Tuning a nanobody against a Serratia bacteriophage protein

The starting design was a 122-residue nanobody, modelled with all three of its binding loops (CDR1, CDR2 and CDR3) against a Serratia bacteriophage protein.

Target sequence: MIISEIPLTPNNQRFRISLGGKVVNMCIQWRGVAGWTLDLTDEAGGAMAYGLPLVPGRDLLGQFRHLGINGMLVVASDVTAEEYPTKDNLGIGSHLYFVEV

Starting nanobody: QVQLQESGGGLVQAGGSLRLSCAVSGSNFLIYYMDWYRQAPGKQRELVASLGILDRTYYADSVKGRFTITRDNAKNTVYLQMNSLKPEDTAVYYCHAAAIDLDGDGPAEHYWGQGTQVTVSS

Here is the predicted structure of the unmutated complex.
């Protein structure tokens, strides 16, 4: 089991990243009351998953195993499993991790 | 199922030290928090120390600098080293774990030990 942090800032951002050997484009956006969300597209811009809320304490890809991403995306704060990332603490007091089994 | 067993509690004089242990056993969940909580008589259970993903630590202000949480992965054991103990540290101490089922997408699952008594006399 290998755990790595996907470094984020408390800003809307997009970047390319390799997740378990699959290269994807990741987009992180603050959506107000909906909180932080994640979009994934393939290298050609094809949709993989849109509008995934950064719900703490669970695998964000649990319903998306068909996407061929070999690993889990987990959001966790420094304090408790239930704390959602806030507008200002993403990447600071709350973190996005990739877990390879 | 994850099972947690605390040990190392006891009676100690103020200014002394104790080390609590929490042995972890069970299935292959991803355990991403190992914590110590405490509960004094008539008070609510409070978080004392947390060891999170990539060994990120948190300490309550009342114990910062005196308590240290560590883990030994070879023994599947988490420790709470308690130094400079005060009578206000008297409580039942509980080991706690938060885990993700590797096959599921549900919320984090929470596991508790039975507790171990720490009593600090003046």
């Amino acid at each position: 089991m290998i755990i790595s942090e996907i470094p984020l800032t408390p800003n809307n951002q997009r970047f390319r990243i390799s997740l378990g050997g699959k290269v994807v484009n990741m987009c992180i956006q603050w959506r107000g009351v909906a909180g932080w969300t994640l979009d994934l597209t393939d290298e050609a811009g094809g949709a993989m998953a849109y509008g995934l809320p950064l719900v703490p304490g669970r695998d964000l890809l649990g319903q998306f195993r068909h996407l061929g991403i070999n690993g889990m995306l987990v959001v966790a704060s420094d304090v408790t499993a239930e704390e959602y990332p806030t507008k200002d603490n993403l990447g600071i007091g709350s973190h996005l991790y990739f877990v390879e089994v | 199922q994850v099972q947690l067993q605390e040990s190392g509690g006891g009676l100690v004089q103020a200014g002394g030290s104790l080390r609590l242990s929490c042995a972890v056993s069970g299935s292959n969940f991803l355990i991403y928090y190992m914590d110590w909580y405490r509960q004094a008589p008539g008070k609510q259970r409070e978080l004392v120390a947390s060891l999170g993903i990539l060994d990120r630590t948190y300490y309550a202000d009342s114990v910062k600098g005196r308590f240290t949480i560590t883990r030994d992965n070879a023994k599947n054991t988490v420790y709470l080293q308690m130094n400079s103990l005060k009578p206000e540290d008297t409580a039942v101490y509980y080991c706690h774990a938060a885990a993700i089922d590797l096959d599921g997408d549900g919320p984090a699952e929470h596991y508790w030990g039975q507790g171990t008594q720490v009593t600090v006399s003046s």

Numbering runs sequentially along each chain, rather than following an antibody scheme. The nanobody's CDR1 reached from target Met1 across to Ala81, while CDR2 lay on the strands carrying target Ile3, Glu5 and Tyr97. CDR3 stretched over the target's loop from Gly57 to Gln63 and on to Met72 and Val101.

Every structure and every effect on binding here was computed, not measured. Each trial made one or two swaps in the best design so far, always on the nanobody side.

Trial 1. R56Q replaced a CDR2 arginine that formed a salt bridge with target Glu5, hydrogen-bonded to Tyr97 and rested against His95. The swap was predicted to impair binding severely, and the variant could not be placed reliably. Glutamine is shorter and uncharged, so losing the salt bridge probably contributed.

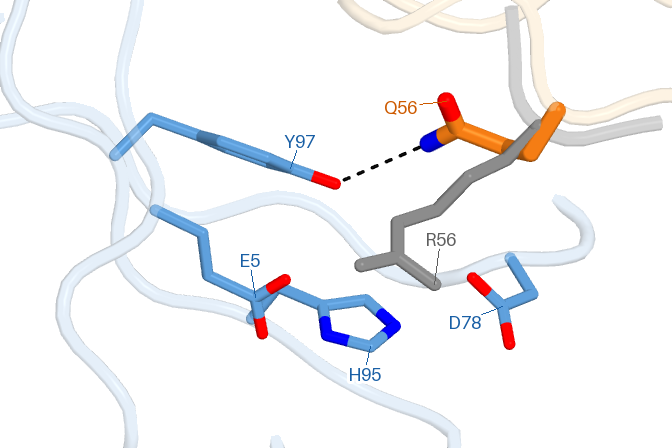
R56Q near target Glu5, His95 and Tyr97, with the old side chain gray, the new one orange and target residues blue. Here and below, any dashes link polar atoms that lie close in one sampled model; a bond that most other predictions lack is treated as absent in the text.

Trial 2. Y32K changed a CDR1 tyrosine touching target Gly57, Ala76 and Ala81, and L54Y a CDR2 leucine touching target Ile3 and Tyr97. Together they weakened predicted binding. Lys32 kept a hydrogen bond to the target's Gly57 backbone but left Ala81, while Tyr54 added bonds to the backbone of target Ile3 and Glu5. Nanobody Tyr33 also lost contacts, so disturbance around CDR1 may have outweighed the additions.

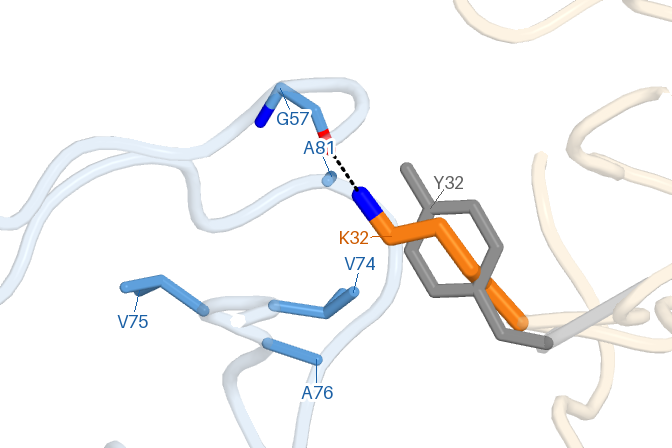
Y32K beside target Gly57, Val74, Ala76 and Ala81.

Trial 3. D105A removed a CDR3 aspartate that lay against target Gly62 and hydrogen-bonded to Gln63. The computed consequence was a gain, and this became the best design so far. Ala105 made no consistent contact in this model, so new interactions did not explain it. Perhaps holding a carboxylate near the target's acidic Asp59 had cost more than the hydrogen bond repaid.

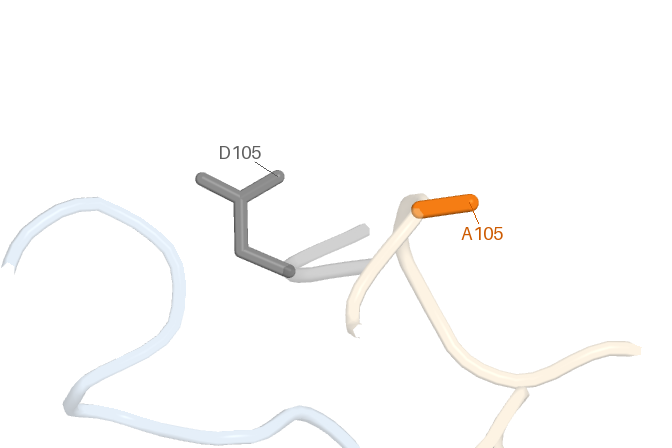
D105A, with the old binder overlaid on the new pose and no target residue near enough to draw.

Trial 4. Y33R replaced a CDR1 tyrosine that touched target Ala76, Thr80 and Ala81 and hydrogen-bonded to Ser77 and Thr80. Predicted binding strength seemed level with the best design so far, so the swap was not kept. Arg33 bonded to the backbone of target Ser77 and Val79 and still covered Thr80 and Ala81, apparently an even trade.

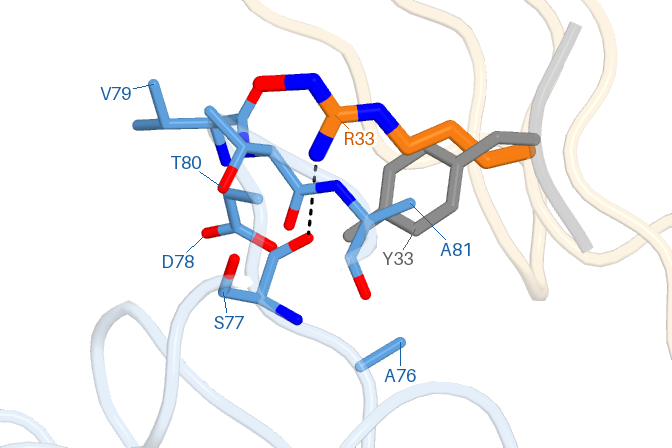
Y33R along the target stretch from Ala76 to Ala81.

Trial 5. I100V and L102T shrank two CDR3 side chains: the isoleucine touched target Gly57, Arg58, Met72 and Val74, and the leucine target Met1 and Val101. Modelled engagement was reduced. Both replacements only grazed the target, suggesting that this largely greasy surface needed more nonpolar reach from at least one of them.

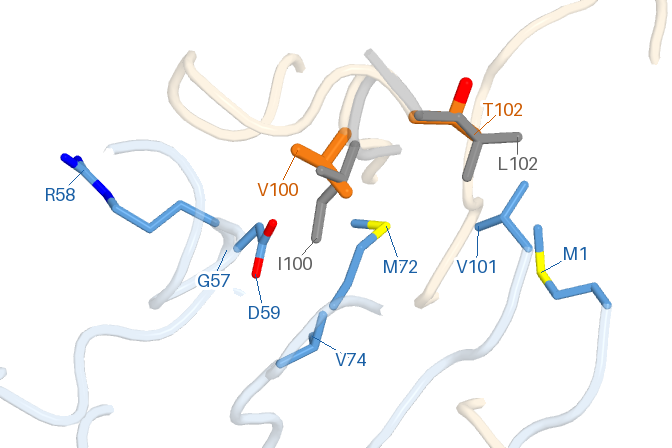
I100V and L102T among target Met1, Gly57, Arg58, Met72, Val74 and Val101.

Trial 6. I53D put an acid in place of a CDR2 isoleucine resting on target Tyr97. This was predicted to impair binding greatly, and no dependable arrangement of the complex emerged. A carboxylate gives up favorable contact with water when buried, and the nonpolar surroundings here probably offered little compensation.

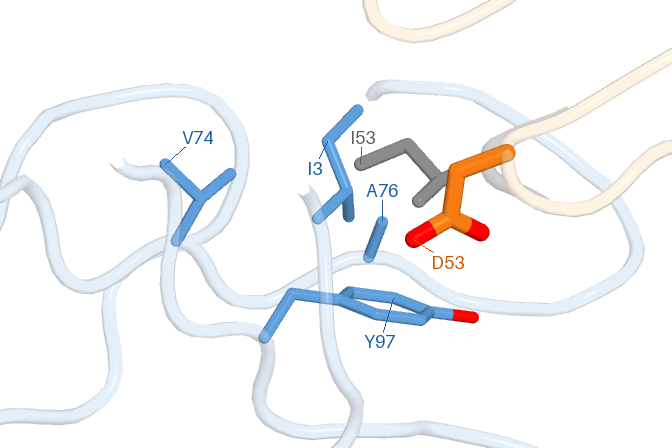
I53D overlaid on the earlier design's pose, near target Ile3, Val74, Ala76 and Tyr97.

Trial 7. L30Y enlarged a CDR1 leucine touching target Met1 and Val99, while Y33F removed the hydroxyl from the tyrosine bonded to target Ser77 and Thr80. The pair strengthened predicted binding and joined D105A in the best design so far. Tyr30 spread over target Met1, Ile3, Met72 and Val99, and Phe33 lay against Val79, Thr80 and Ala81. Broader hydrophobic coverage is a plausible reason, though neither swap was tested alone.

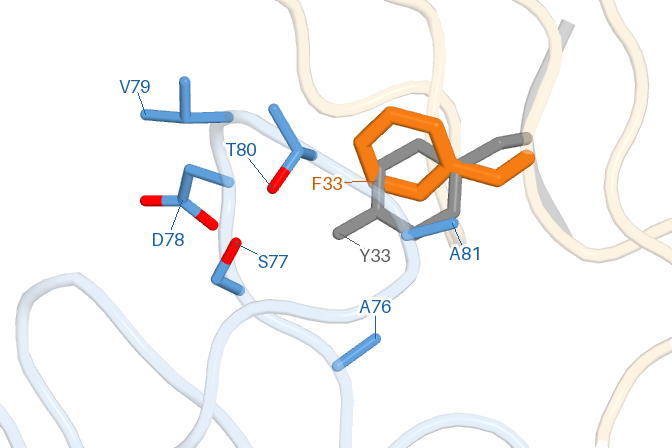
Y33F beside target Ala76, Ser77, Val79, Thr80 and Ala81.

Trial 8. D103Y replaced a CDR3 aspartate with no lasting target contact, and A105D restored the acid where alanine now touched target Gly62. The computed result was a loss. Tyr103 reached target Met72, but Asp105 only brushed Arg58, and nanobody Tyr30 came away from target Met1, Ile3 and Val99. Trial 3 made the returning aspartate a reasonable suspect.

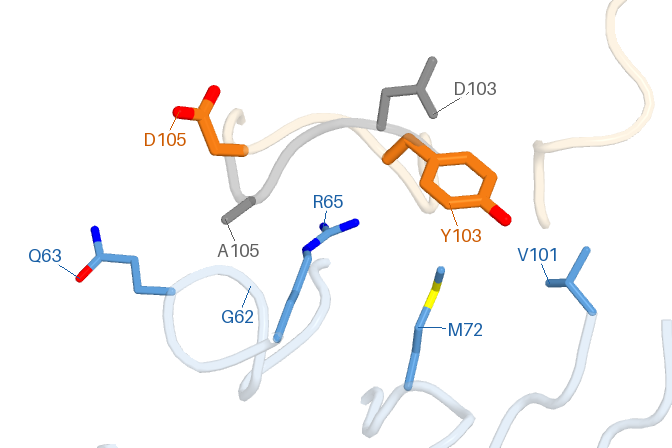
A105D and D103Y near target Gly62, Gln63, Arg65, Met72 and Val101.

Trial 9. F33V shortened the side chain covering target Val79, Thr80 and Ala81, and G106K replaced a CDR3 glycine skimming target Gly57 and Arg58. Predicted binding fell far below the best design so far. Val33 reached only target Ala81, Lys106 added no real contact, and nanobody Tyr30 and Tyr32 lost partners. Valine was probably too small, although losing the flexible glycine may also have mattered.

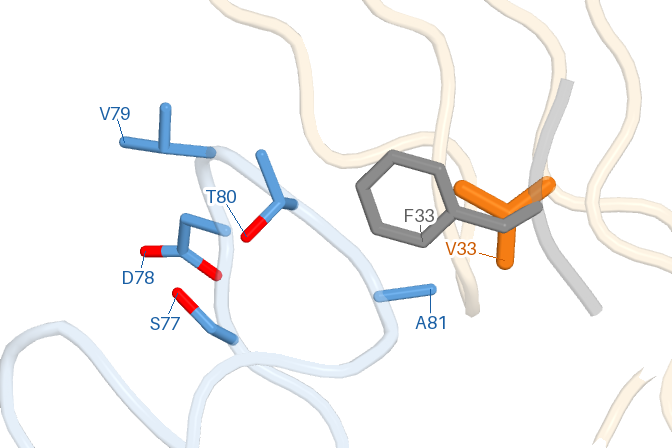
F33V facing target Val79, Thr80 and Ala81.

Trial 10. A98S changed a CDR3 alanine at the edge of target Ala81, and D103Y again replaced the aspartate that lacked a partner. Modelled engagement dropped sharply. Ser98 held no contact, Tyr103 met target Met72, and nanobody Tyr30 slipped off target Ile3 and Val99. CDR1 seemed to have shifted, but the contacts did not reveal which swap was responsible.

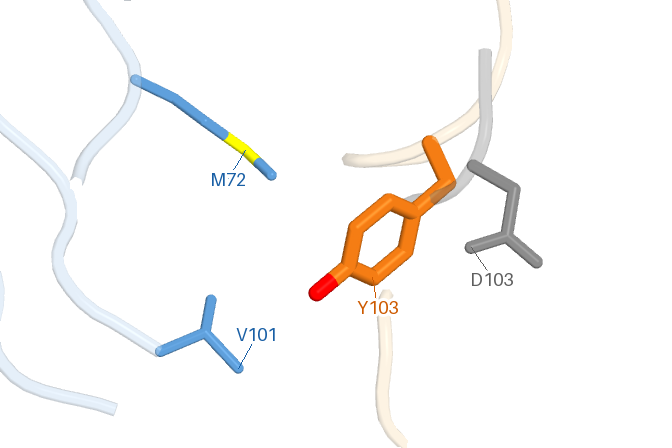
D103Y near target Met72 and Val101.

Trial 11. A105P put proline in place of the alanine beside target Gly62. It had essentially no predicted effect on binding, and alanine stayed. Proline made the same contact, so this part of the loop apparently tolerated a stiffer backbone without benefiting from it.

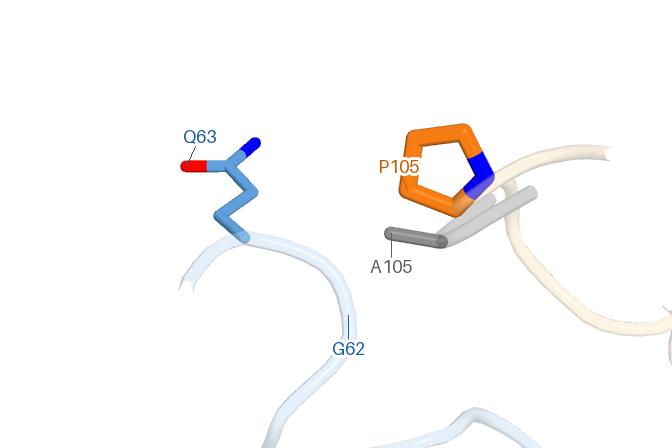
A105P beside target Gly62 and Gln63.

Trial 12. Y58P replaced a CDR2 tyrosine leaning on target Val79, and A105L enlarged the alanine next to target Gly62. The pair weakened predicted binding drastically, leaving no trustworthy model of the complex. Proline removes both the aromatic ring and a backbone hydrogen-bond donor, making it the likelier cause, though leucine could not be cleared.

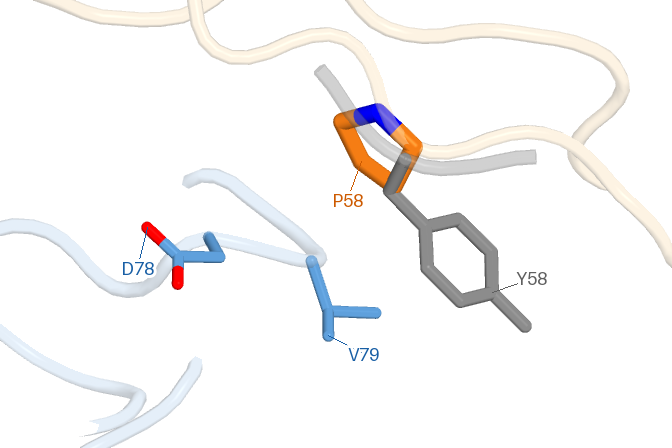
Y58P near target Asp78 and Val79.

Trial 13. F29R in CDR1 and D103Y in CDR3 changed two residues that had no regular contact with the target. The computed consequence was a gain, and both entered the best design so far. Arg29 remained unengaged, while Tyr103 settled against target Arg65, Gly71, Met72 and Val101. That broader footprint may have helped, but D103Y had also appeared in two pairs that ranked lower, so its value may depend on its partner swap.

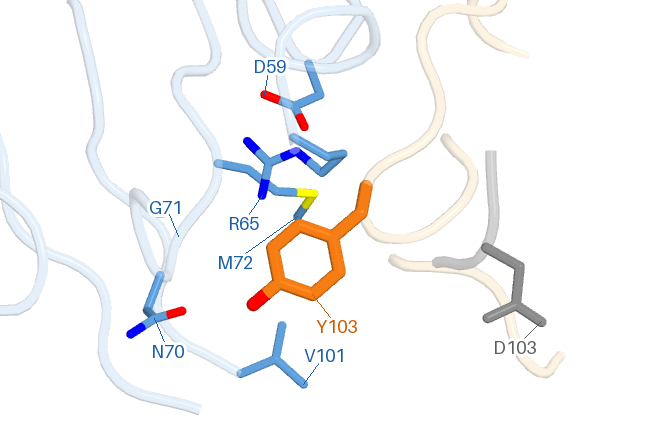
D103Y near target Arg65, Gly71, Met72 and Val101, with the old binder overlaid on the new pose.

Trial 14. L54W enlarged the leucine touching target Ile3 and Tyr97, and A105D changed the alanine against target Gly62 and Gln63. Predicted binding strength was far lower. Trp54 touched target Glu5 and Tyr97 but lost Ile3, as did nanobody Tyr30, while Asp105 kept the alanine's neighbors. The bulky ring, the restored charge or both could have been at fault.

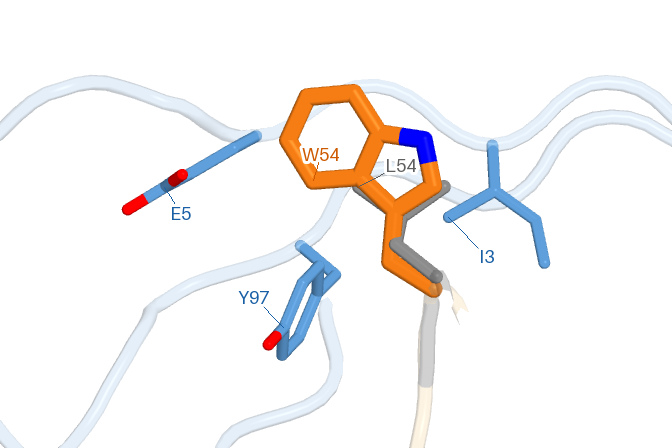
L54W among target Ile3, Glu5 and Tyr97.

Trial 15. F33Y returned a hydroxyl to the ring spanning target Asp78 to Ala81, and G106W replaced the glycine grazing target Gly57 and Arg58. Modelled engagement was greatly reduced. Tyr33 regained its backbone bonds to target Ser77 and Thr80, but nanobody Tyr32 lost its bond to target Ala81. Trp106 hardly touched the target, and nanobody Ile100 left target Arg58 and Met72, hinting at a disturbed CDR3.

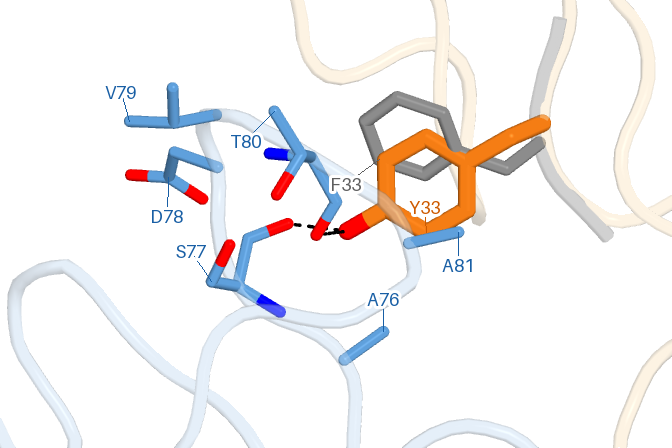
F33Y alongside target Ser77, Asp78, Val79, Thr80 and Ala81.

Trial 16. A105T introduced a small polar side chain where alanine met target Gly62 and Gln63. Binding was predicted to be about unchanged, and alanine was retained. Threonine touched the same two residues. Like proline, it fit the idea that a modest, uncharged side chain was enough here.

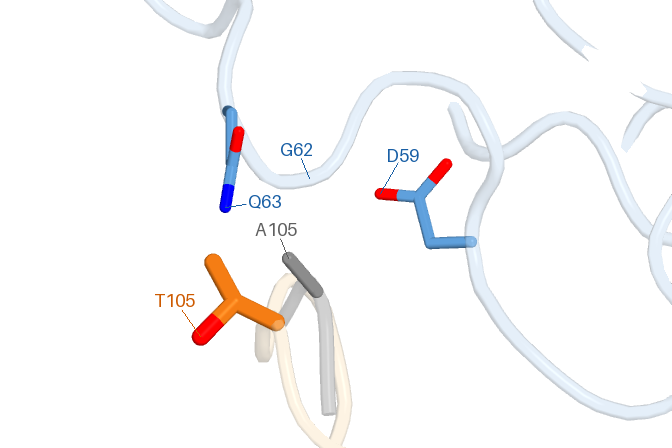
A105T near target Asp59, Gly62 and Gln63.

Trial 17. Y30A removed the ring covering target Met1, Ile3 and Val99, and Y103Q the ring against target Arg65, Gly71, Met72 and Val101. The swaps weakened predicted binding heavily. Neither replacement stayed in touch with the target, and nanobody Leu102 lost target Val101 as well. The two tyrosines probably supplied substantial packing, although their shares could not be separated.

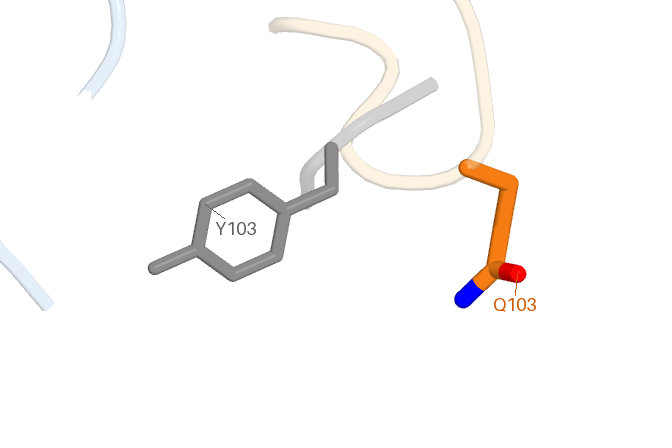
Y103Q, with the old binder overlaid on the new pose and no target residue within drawing range.

Trial 18. R56M replaced the arginine that paired with target Glu5 and now hydrogen-bonded to both His95 and Tyr97. The computed result was a loss. Met56 touched only target Asp78. With glutamine also having fallen short, the site seemed to need arginine's charge and hydrogen bonding rather than just a long side chain.

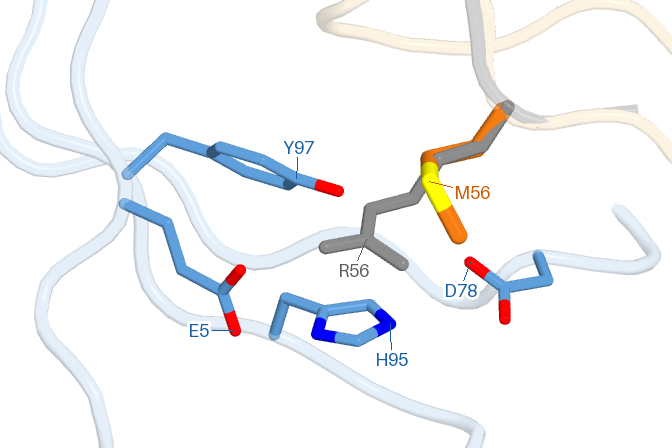
R56M among target Glu5, Asp78, His95 and Tyr97.

Trial 19. F33Y and A105D restored two starting residues, replacing the phenylalanine on target Asp78 to Ala81 and the alanine on target Gly62 and Gln63. Predicted binding was far below the best design so far. Tyr33 recovered its backbone bonds and Asp105 kept both neighbors, but nanobody Tyr32 lost target Ala76 and its bond to Ala81, and framework Leu47 left target Val79. As in trial 15, the hydroxyl's bonds may have come at a neighbor's expense, with the acid possibly adding to the cost.

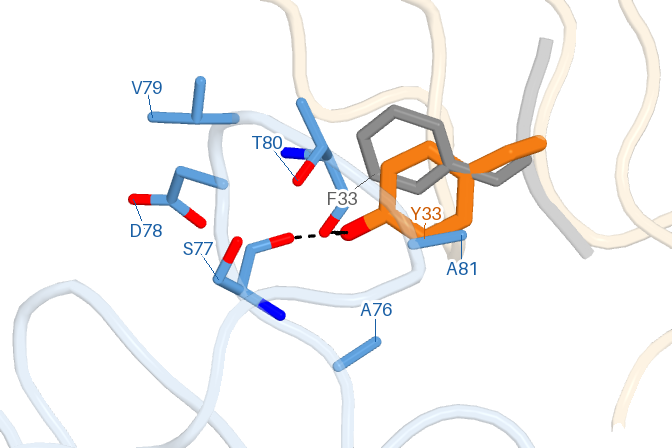
F33Y against the target segment from Ala76 to Ala81.

The overall best design came from trial 13 and carried F29R, L30Y, Y33F, D103Y and D105A. It was predicted to bind far better than the start, with a confidently modelled interface.

Final nanobody: QVQLQESGGGLVQAGGSLRLSCAVSGSNRYIYFMDWYRQAPGKQRELVASLGILDRTYYADSVKGRFTITRDNAKNTVYLQMNSLKPEDTAVYYCHAAAIDLYGAGPAEHYWGQGTQVTVSS

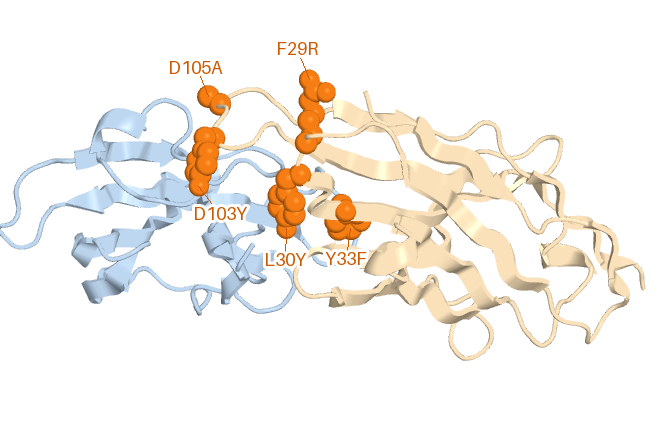
The whole final complex, with the target pale blue, the binder pale orange and side chains that differ from the start as orange spheres.

For this target, the predictions favor broad hydrophobic coverage with a charged anchor. The clearest evidence, from single swaps, supports nanobody Arg56 facing target Glu5, His95 and Tyr97, and nonpolar Ile53 against target Ile3 and Tyr97. Paired swaps point to aromatic rings at nanobody position 30, over target Met1, Ile3 and Val99, and at 103, over target Arg65, Met72 and Val101. They also favor a large side chain at 33, with phenylalanine in the best design, and retaining nanobody Tyr32, Leu54, Tyr58, Ile100 and Leu102. Position 105 is best left small and uncharged.

The predictions argue against aspartate at nanobody positions 53 and 105 and against neutralizing 56. Less certainly, they disfavor shrinking the hydrophobic contacts, adding bulk at 54 or 106, and putting proline at 58. Extra hydrogen bonds alone were a poor guide to predicted binding, since several variants gained them and still ranked lower.